# Designing a minibinder against an Endozoicomonas bactofilin

The target was a bactofilin family protein from Endozoicomonas, or possibly one domain of it.

Target sequence: MFSHNKDTDKNSSNGATTLISAETTINGDISFSGSVHIEGNVQGNITSDNGQLTIIKTANIEGDIHAQNMTIYGTVNGNVYAEEYLELISGAVINGKVFYNVIEVAKGAQVNGTIEYRSSSEINKNVKSADNIEHLDSNVKEVTFRAGH

Starting design: NDDDDGGDDSYEIKVILIRNEARKDYDLRIIADINGRFFDRRVNIRDVSGLRRRLKRLFYRLSNREFNLLADIVIKGARMLIEAFKAQ

This is the structural model for those sequences.
């Protein structure tokens, strides 16, 4: 089997179109669409209207981040606004408030602040969540299953 | 670690079903803490048919043991709540 697979696999499963390398420091705000992987330092806010943001373990962000989908391995000193999906990986550190729609928090991730569910539209407007009254609505039912130890 | 010896799972799984009468379907919200890993996810369903397969894609980071536990509970909960809506 002869093929040209000595090249990289062309593996763009994360859709990484922009990489900010570990030795890069950005002083200023970043606005993007598509996929961004940050390994370096950013002193400013990161905003996307429709994008995926990956904060690598080496990265340190000083400011707020706002994107549709986020995976965070590194450190964010500021608030996180994840409109659709947020994953905090082991070793991630968030120093600030987290507003999420869908979340997964790995064992060992830290949030030194609050974690608050918001609808995507509420996150997009950066507004306070309405009171959660879903349990009073006749179209909402729930059940909890618990076991410990 | 020494605390993973058989049957030591710790979990709290809240299954929330939100009925949409116009679409004749449901939004299923799953808020789960399983052995220290936390999830808050949603999936749209009409019934529990095929739900396990969709849950596998959503909870791919769980071990097979943890996934089977979660999936059994979520499917059981969703079925109960759908039946409760139908009994109204």
């Amino acid at each position: 089997m002869f093929s040209h697979n000595k090249d990289t696999d062309k593996n763009s499963s994360n859709g990484a179109t922009t990489l900010i390398s570990a030795e890069t420091t950005i002083n200023g705000d970043i606005s993007f669409s598509g996929s961004v992987h940050i390994e370096g330092n950013v002193q400013g806010n990161i905003t996307s209207d429709n994008g995926q943001l990956t904060i690598i373990k080496t990265a340190n962000i000083e400011g707020d981040i706002h994107a549709q989908n986020m995976t965070i391995y590194g450190t964010v000193n500021g608030n996180v606004y994840a409109e659709e999906y947020l994953e905090l990986i082991s070793g991630a550190v968030i120093n600030g408030k987290v507003f999420y729609n869908v979340i997964e928090v790995a064992k060992g991730a830290q949030v030194n602040g609050t974690i608050e569910y918001r609808s995507s539209s509420e996150i997009n407007k950066n507004v306070k969540s309405a009171d959660n009254i879903e349990h009073l609505d006749s179209n909402v039912k729930e059940v909890t299953f618990r076991a410990g130890h | 670690n020494d605390d993973d010896d058989g049957g030591d799972d710790s979990y709290e799984i809240k299954v929330i079903l939100i009925r949409n009468e116009a679409r004749k379907d449901y939004d299923l919200r799953i808020i789960a803490d399983i052995n220290g890993r936390f999830f808050d996810r949603r999936v749209n369903i009409r019934d529990v048919s095929g739900l396990r397969r969709r849950l596998k894609r959503l909870f791919y980071r769980l071990s097979n043991r943890e996934f089977n536990l979660l999936a059994d509970i979520v499917i059981k909960g969703a079925r109960m709540l759908i039946e409760a809506f139908k009994a109204q």

The 88-residue binder met the target along two strand edges. Its first strand, from Y11 to R19, made backbone hydrogen bonds with the target's tail between N139 and A147. In its third strand, F38 and D40 paired with the backbone of target V105 and I103. Its second helix also covered the tail, with I73 and K76 against target F145, and L81, A84 and F85 around target K141.

All structures were computed, as was every verdict on whether binding rose, fell or held; nothing was measured. Each design was built from and compared with the working design, the best one so far. All substitutions were in the binder.

## E12P and E21F

Together, E12P and E21F were strongly disfavored by the calculation, and no reliable complex emerged. E12, in the first strand, had rested against target T144 and formed a salt bridge with R146, whereas loop residue E21 only grazed target N139. Proline has neither a charge nor a backbone NH and fits poorly within strands, making it the likelier cause, though it was not tested alone.

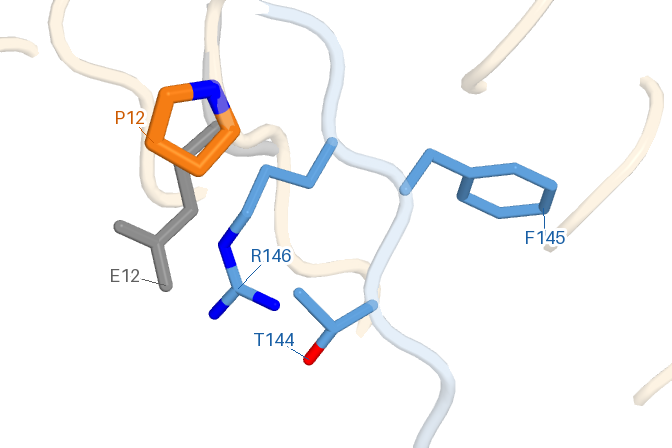
E12P overlaid on the earlier pose near target T144, F145 and R146, with the old side chain gray, the new one orange and target residues blue. In every panel, a dashed line is a polar contact in that particular model; the text follows the consensus of the predictions, so the two can differ.

## K14F

K14F was predicted to impair binding severely. The first-strand lysine had made only light contact with target E142, V143 and T144, yet with phenylalanine the binder could not be placed with confidence. A bulky, nonpolar ring may suit the neighborhood of acidic E142 poorly, although such faint contacts do not explain so large an effect.

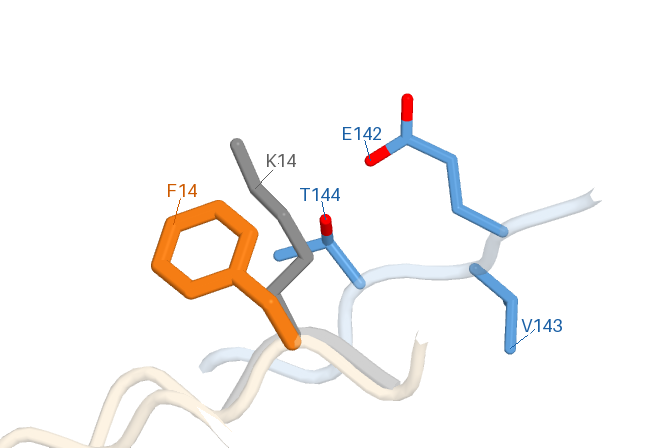
K14F overlaid on the earlier pose beside target E142, V143 and T144.

## I13T and D40N

The design carrying I13T and D40N underperformed in silico, and its placement was uncertain. I13 had paired with the backbone of target F145. D40 had lain against target Y100 and hydrogen-bonded to it, while pairing with the backbone of I103. Threonine reduces nonpolar bulk, and uncharged asparagine is a weaker hydrogen-bond acceptor than aspartate; either could have been responsible.

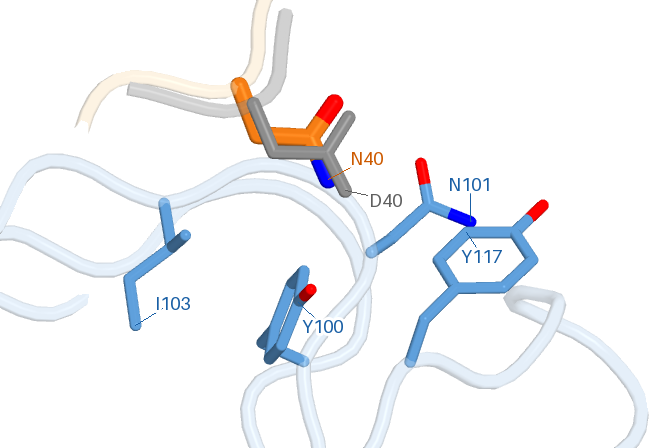
D40N overlaid on the earlier pose among target Y100, N101, I103 and Y117.

## F85Y

F85Y left predicted binding essentially unchanged and was not kept. In the second helix, phenylalanine had covered target N139, V140 and K141. Tyrosine retained only the K141 contact, and binder R19 lost a hydrogen bond to N139. The added hydroxyl was apparently tolerated but offered no advantage.

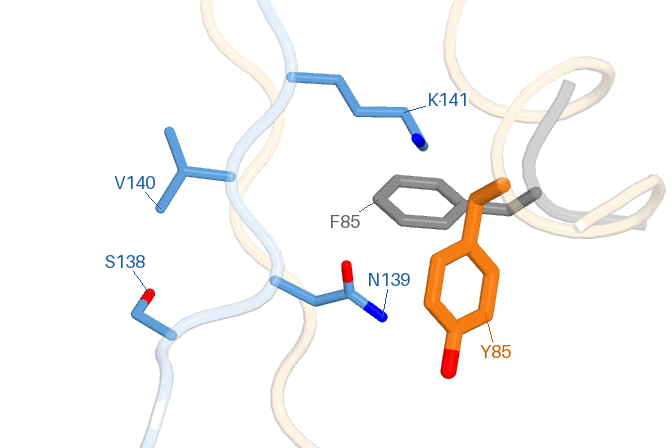
F85Y beside target S138, N139, V140 and K141.

## R61K and A84E

R61K with A84E was favored by the calculation and became the working design. Lysine in the loop preserved the arginine's salt bridge to target E87. Glutamate in the second helix lay against target K141, as alanine had, while binder V15 lost contact with target F145. A negative charge near K141 could be helpful, but no salt bridge appeared there, and neither substitution can be credited alone.

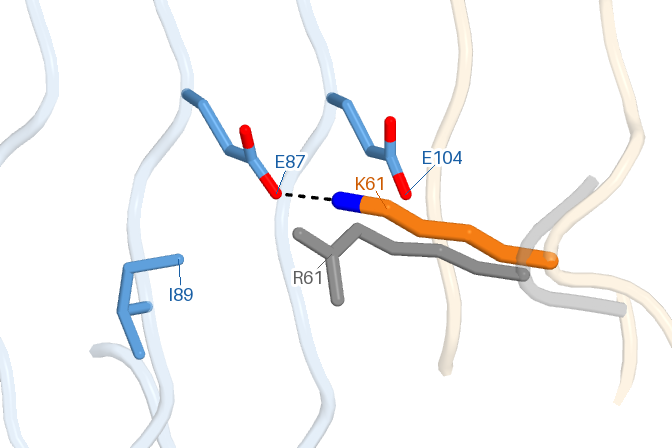
R61K with target E87, I89 and E104.

## K14E and L17K

Combining K14E and L17K caused a large drop in predicted binding. In the working design, K14 formed a salt bridge with target E142; glutamate contacted T144 instead. L17 had paired with the backbone of target K141, whereas lysine merely brushed V140 and K141. Binder Y11 gained contact with target G148 but lost F145 and its backbone bond to A147, and E12 left T144. Each substitution placed like charges close together, which plausibly loosened the strand pairing.

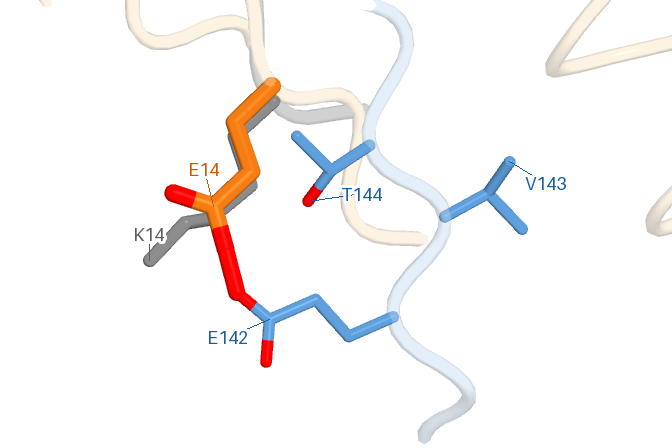
K14E beside target E142, V143 and T144.

## F38A and R65E

The F38A and R65E design underperformed badly in silico. F38 had lain against target I103 and V105 and paired with the V105 backbone; alanine made no lasting contact. Along the same strand, F39 lost target E104, D40 lost its hydrogen bond to Y100, and R41 lost V102. Helical position 65 had no persistent target contact before or after. The ring probably anchored the third strand, although an indirect effect of R65E cannot be excluded.

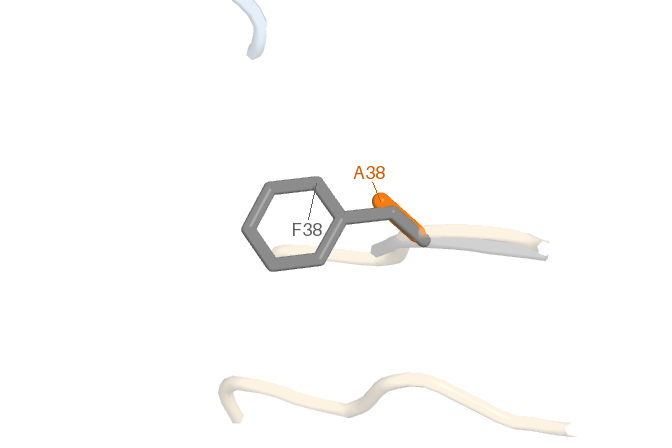
F38A with the old binder overlaid on the new pose, where no target residue is near enough to draw.

## F39M

F39M was predicted to improve binding and joined R61K and A84E in the working design. Methionine lay against target E104, as phenylalanine had, and binder R37 gained close contact with that same glutamate, its salt-bridge partner. The slimmer, more flexible side chain may have let the third strand settle more comfortably around E104.

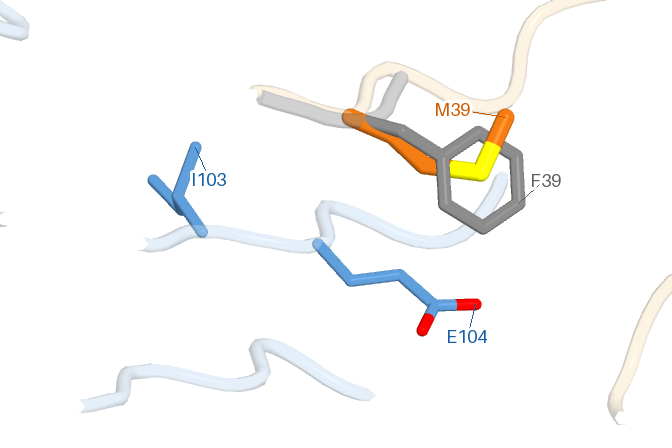
F39M next to target I103 and E104.

## D40S and L81N

The calculation strongly disfavored D40S with L81N and found no dependable binding arrangement. Serine lacks the charge and reach of the aspartate that had bonded to target Y100. L81, in the second helix, had covered target K141, E142 and V143, a nonpolar role that asparagine fills poorly. Both parts of the interface were altered, so the loss could not be assigned to either.

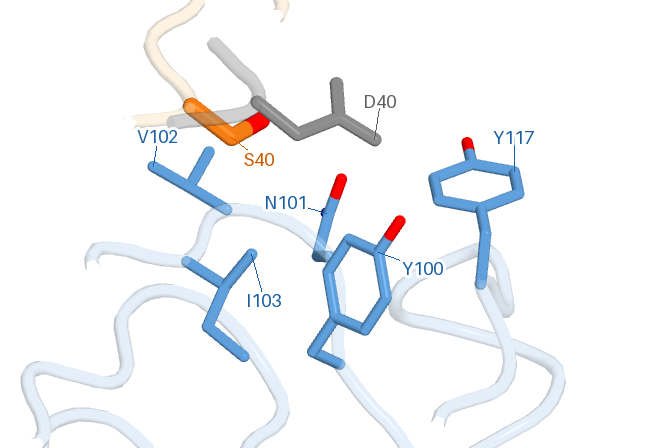
D40S with target Y100, N101, V102, I103 and Y117.

## F38A and F85L

F38A paired with F85L was predicted to impair binding greatly, and the position of the binder was left unresolved. One ring had rested on target I103 and V105, the other on N139 through K141. This second poor result with F38A supported a need for bulk at position 38, but left open whether leucine alone could serve at 85.

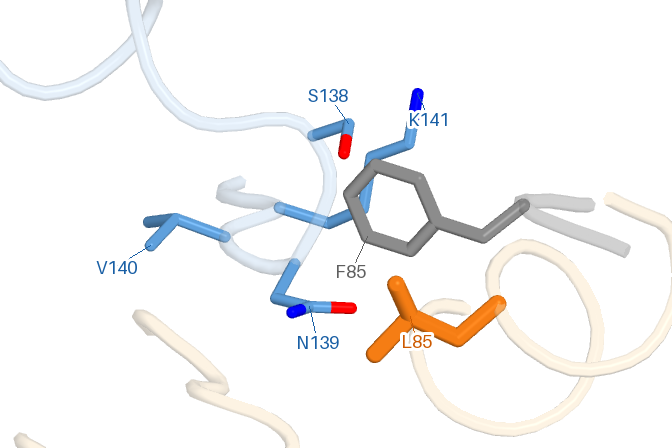
F85L near target S138, N139, V140 and K141.

## E21S and D40Y

With E21S and D40Y, the design fell far behind the working design in silico. Serine grazed target N139 much as glutamate had. Tyrosine, however, kept none of the aspartate's contacts with target Y100 and I103, and the binder shifted. Binder K14 lost its salt bridge to target E142, R19 its bond to the S138 backbone, and R29 its contact with Y117. The ring was probably too large for the aspartate's site.

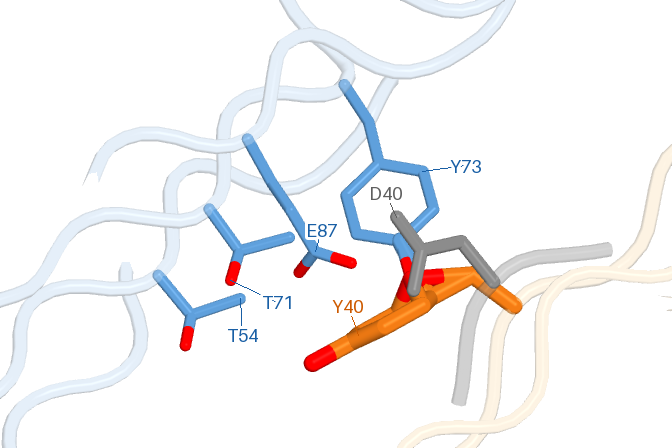
D40Y with the old binder overlaid on the new pose, alongside target T54, T71, Y73 and E87.

## V15A and I18V

V15A and I18V together were neutral in the calculation and were not carried forward. Alanine kept the backbone hydrogen bond to target V143, and valine still touched target V140. Backbone pairing does not require a particular side chain, which may explain why these first-strand positions tolerated trimming.

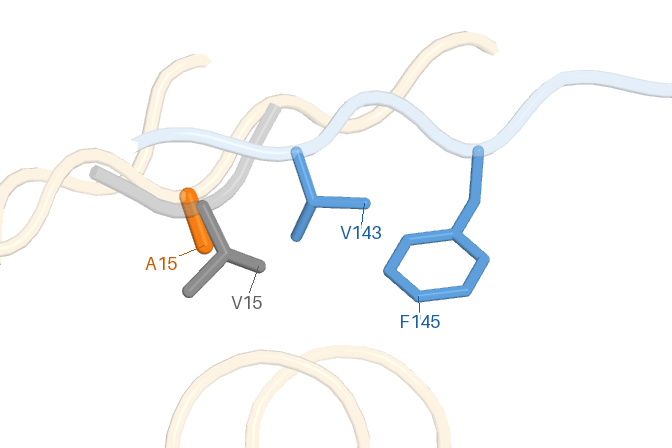
V15A beside target V143 and F145.

## K14R and I16V

Predicted binding held about level with K14R and I16V, so the working design stood. Arginine preserved the salt bridge to target E142 and added contact with T144, while valine lay against E142 as isoleucine had. Both substitutions conserved the chemistry of the first strand, and the extra contact brought no evident benefit.

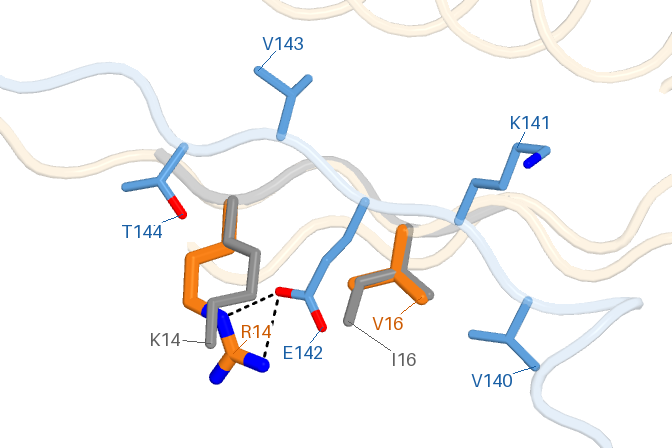
K14R and I16V along target V140, K141, E142, V143 and T144.

## I16N and R41N

The design with I16N and R41N outperformed the working design in silico and replaced it. N16 kept the contact with target E142 and added a hydrogen bond that isoleucine's side chain could not make. Binder K14 still touched E142 but lost its salt bridge, suggesting that this bridge was dispensable. In the third strand, N41 rested against target V102 as arginine had. The new hydrogen bond is a plausible source of the gain, though R41N may have contributed.

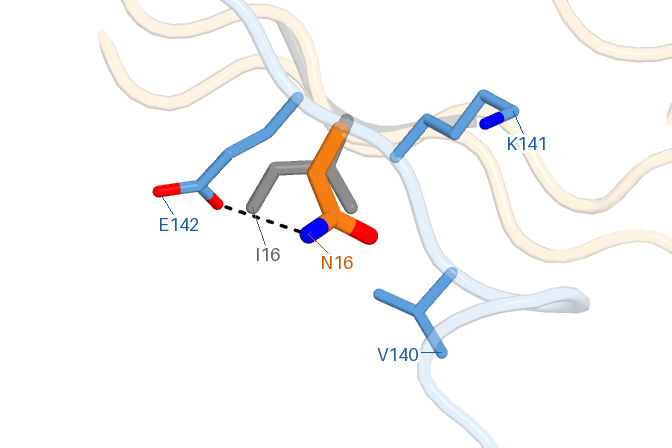
I16N beside target V140, K141 and E142.

## F38Y

F38Y was disfavored by the calculation. Tyrosine retained the contacts with target I103 and V105, including the backbone bond, so the contacts alone do not explain the decline. One possibility is that a hydroxyl was costly to bury against these nonpolar side chains.

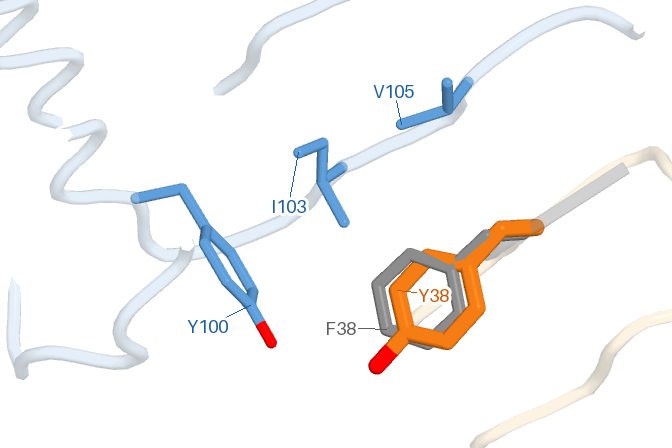
F38Y among target Y100, I103 and V105.

## D8E

D8E made no appreciable difference to predicted binding and was set aside. The aspartate, in a loop before the first strand, had only skimmed target H149, and glutamate found no stable partner. This position appeared peripheral to recognition.

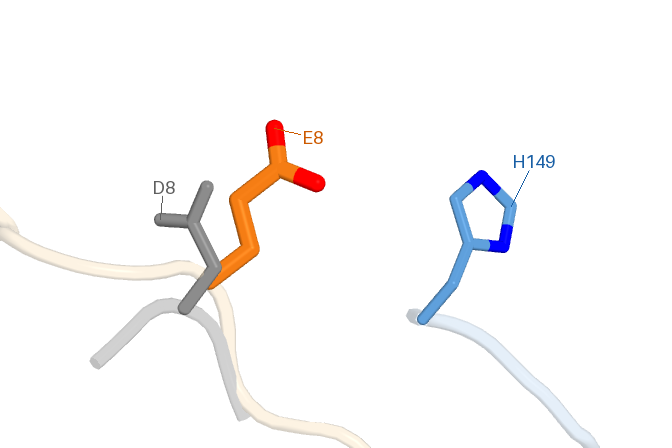
D8E near target H149.

## D40F and I73L

D40F with I73L was predicted to impair binding markedly. Helical L73 still touched target F145, as isoleucine had. F40 gave up target Y100 and I103 for Y85 and V102, and the binder moved. Binder K14 and V15 gained contacts with target T144 and F145, respectively, but K14 and N16 lost close contact with E142, and R29 left Y117. The resemblance to the D40Y design suggested that a ring at position 40 displaced the binder.

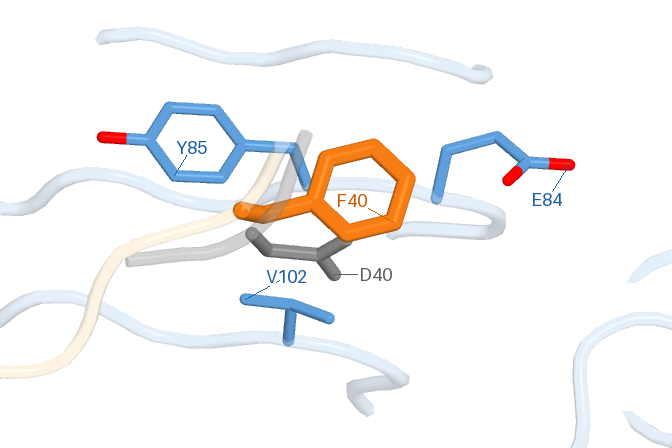
D40F with the old binder overlaid on the new pose, alongside target E84, Y85 and V102.

## The final design

The best design overall carried I16N, F39M, R41N, R61K and A84E. It was strongly favored over the starting design by the calculation, and its interface was predicted with confidence.

Final sequence: NDDDDGGDDSYEIKVNLIRNEARKDYDLRIIADINGRFMDNRVNIRDVSGLRRRLKRLFYKLSNREFNLLADIVIKGARMLIEEFKAQ

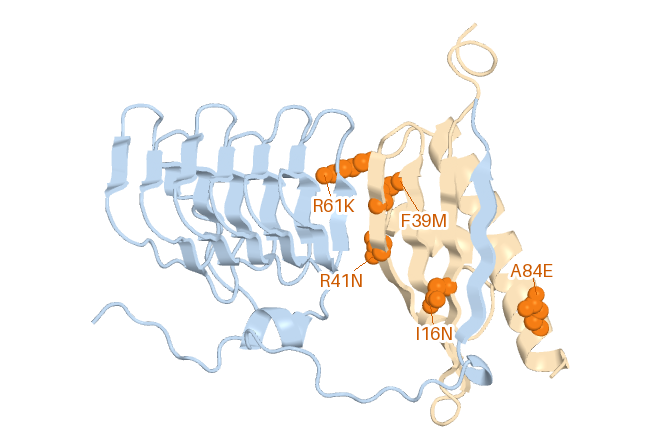
The final complex, with the target pale blue, the binder pale orange and the side chains that differ from the start as orange spheres.

## What this target wants from a binder

The predictions favored a binder that paired with both target segments, N139 to A147 and I103 to V105. Along the first, smaller nonpolar side chains were tolerated at binder positions 15 and 18. Target E142 was well served by lysine or arginine at 14, and the best design offered it a hydrogen-bonding asparagine at 16. Phenylalanine at 14 was disfavored, as were designs with proline at 12 or with like charges facing E142 and K141.

Along the second segment, the predictions favored phenylalanine at binder position 38 against target I103 and V105, flexible methionine at 39 beside E104, and compact, charged aspartate at 40 for Y100. Shrinking or hydroxylating the ring at 38 appeared best avoided. Every design that replaced D40 fared worse, although each carried a second substitution.

Around these strands, the preferred design kept a positive side chain at binder position 61 for target E87, an aliphatic one at 73 for F145, and leucine at 81, glutamate at 84 and an aromatic ring at 85 around K141. Overall, the predictions favored modest side-chain changes that left both strand pairings intact.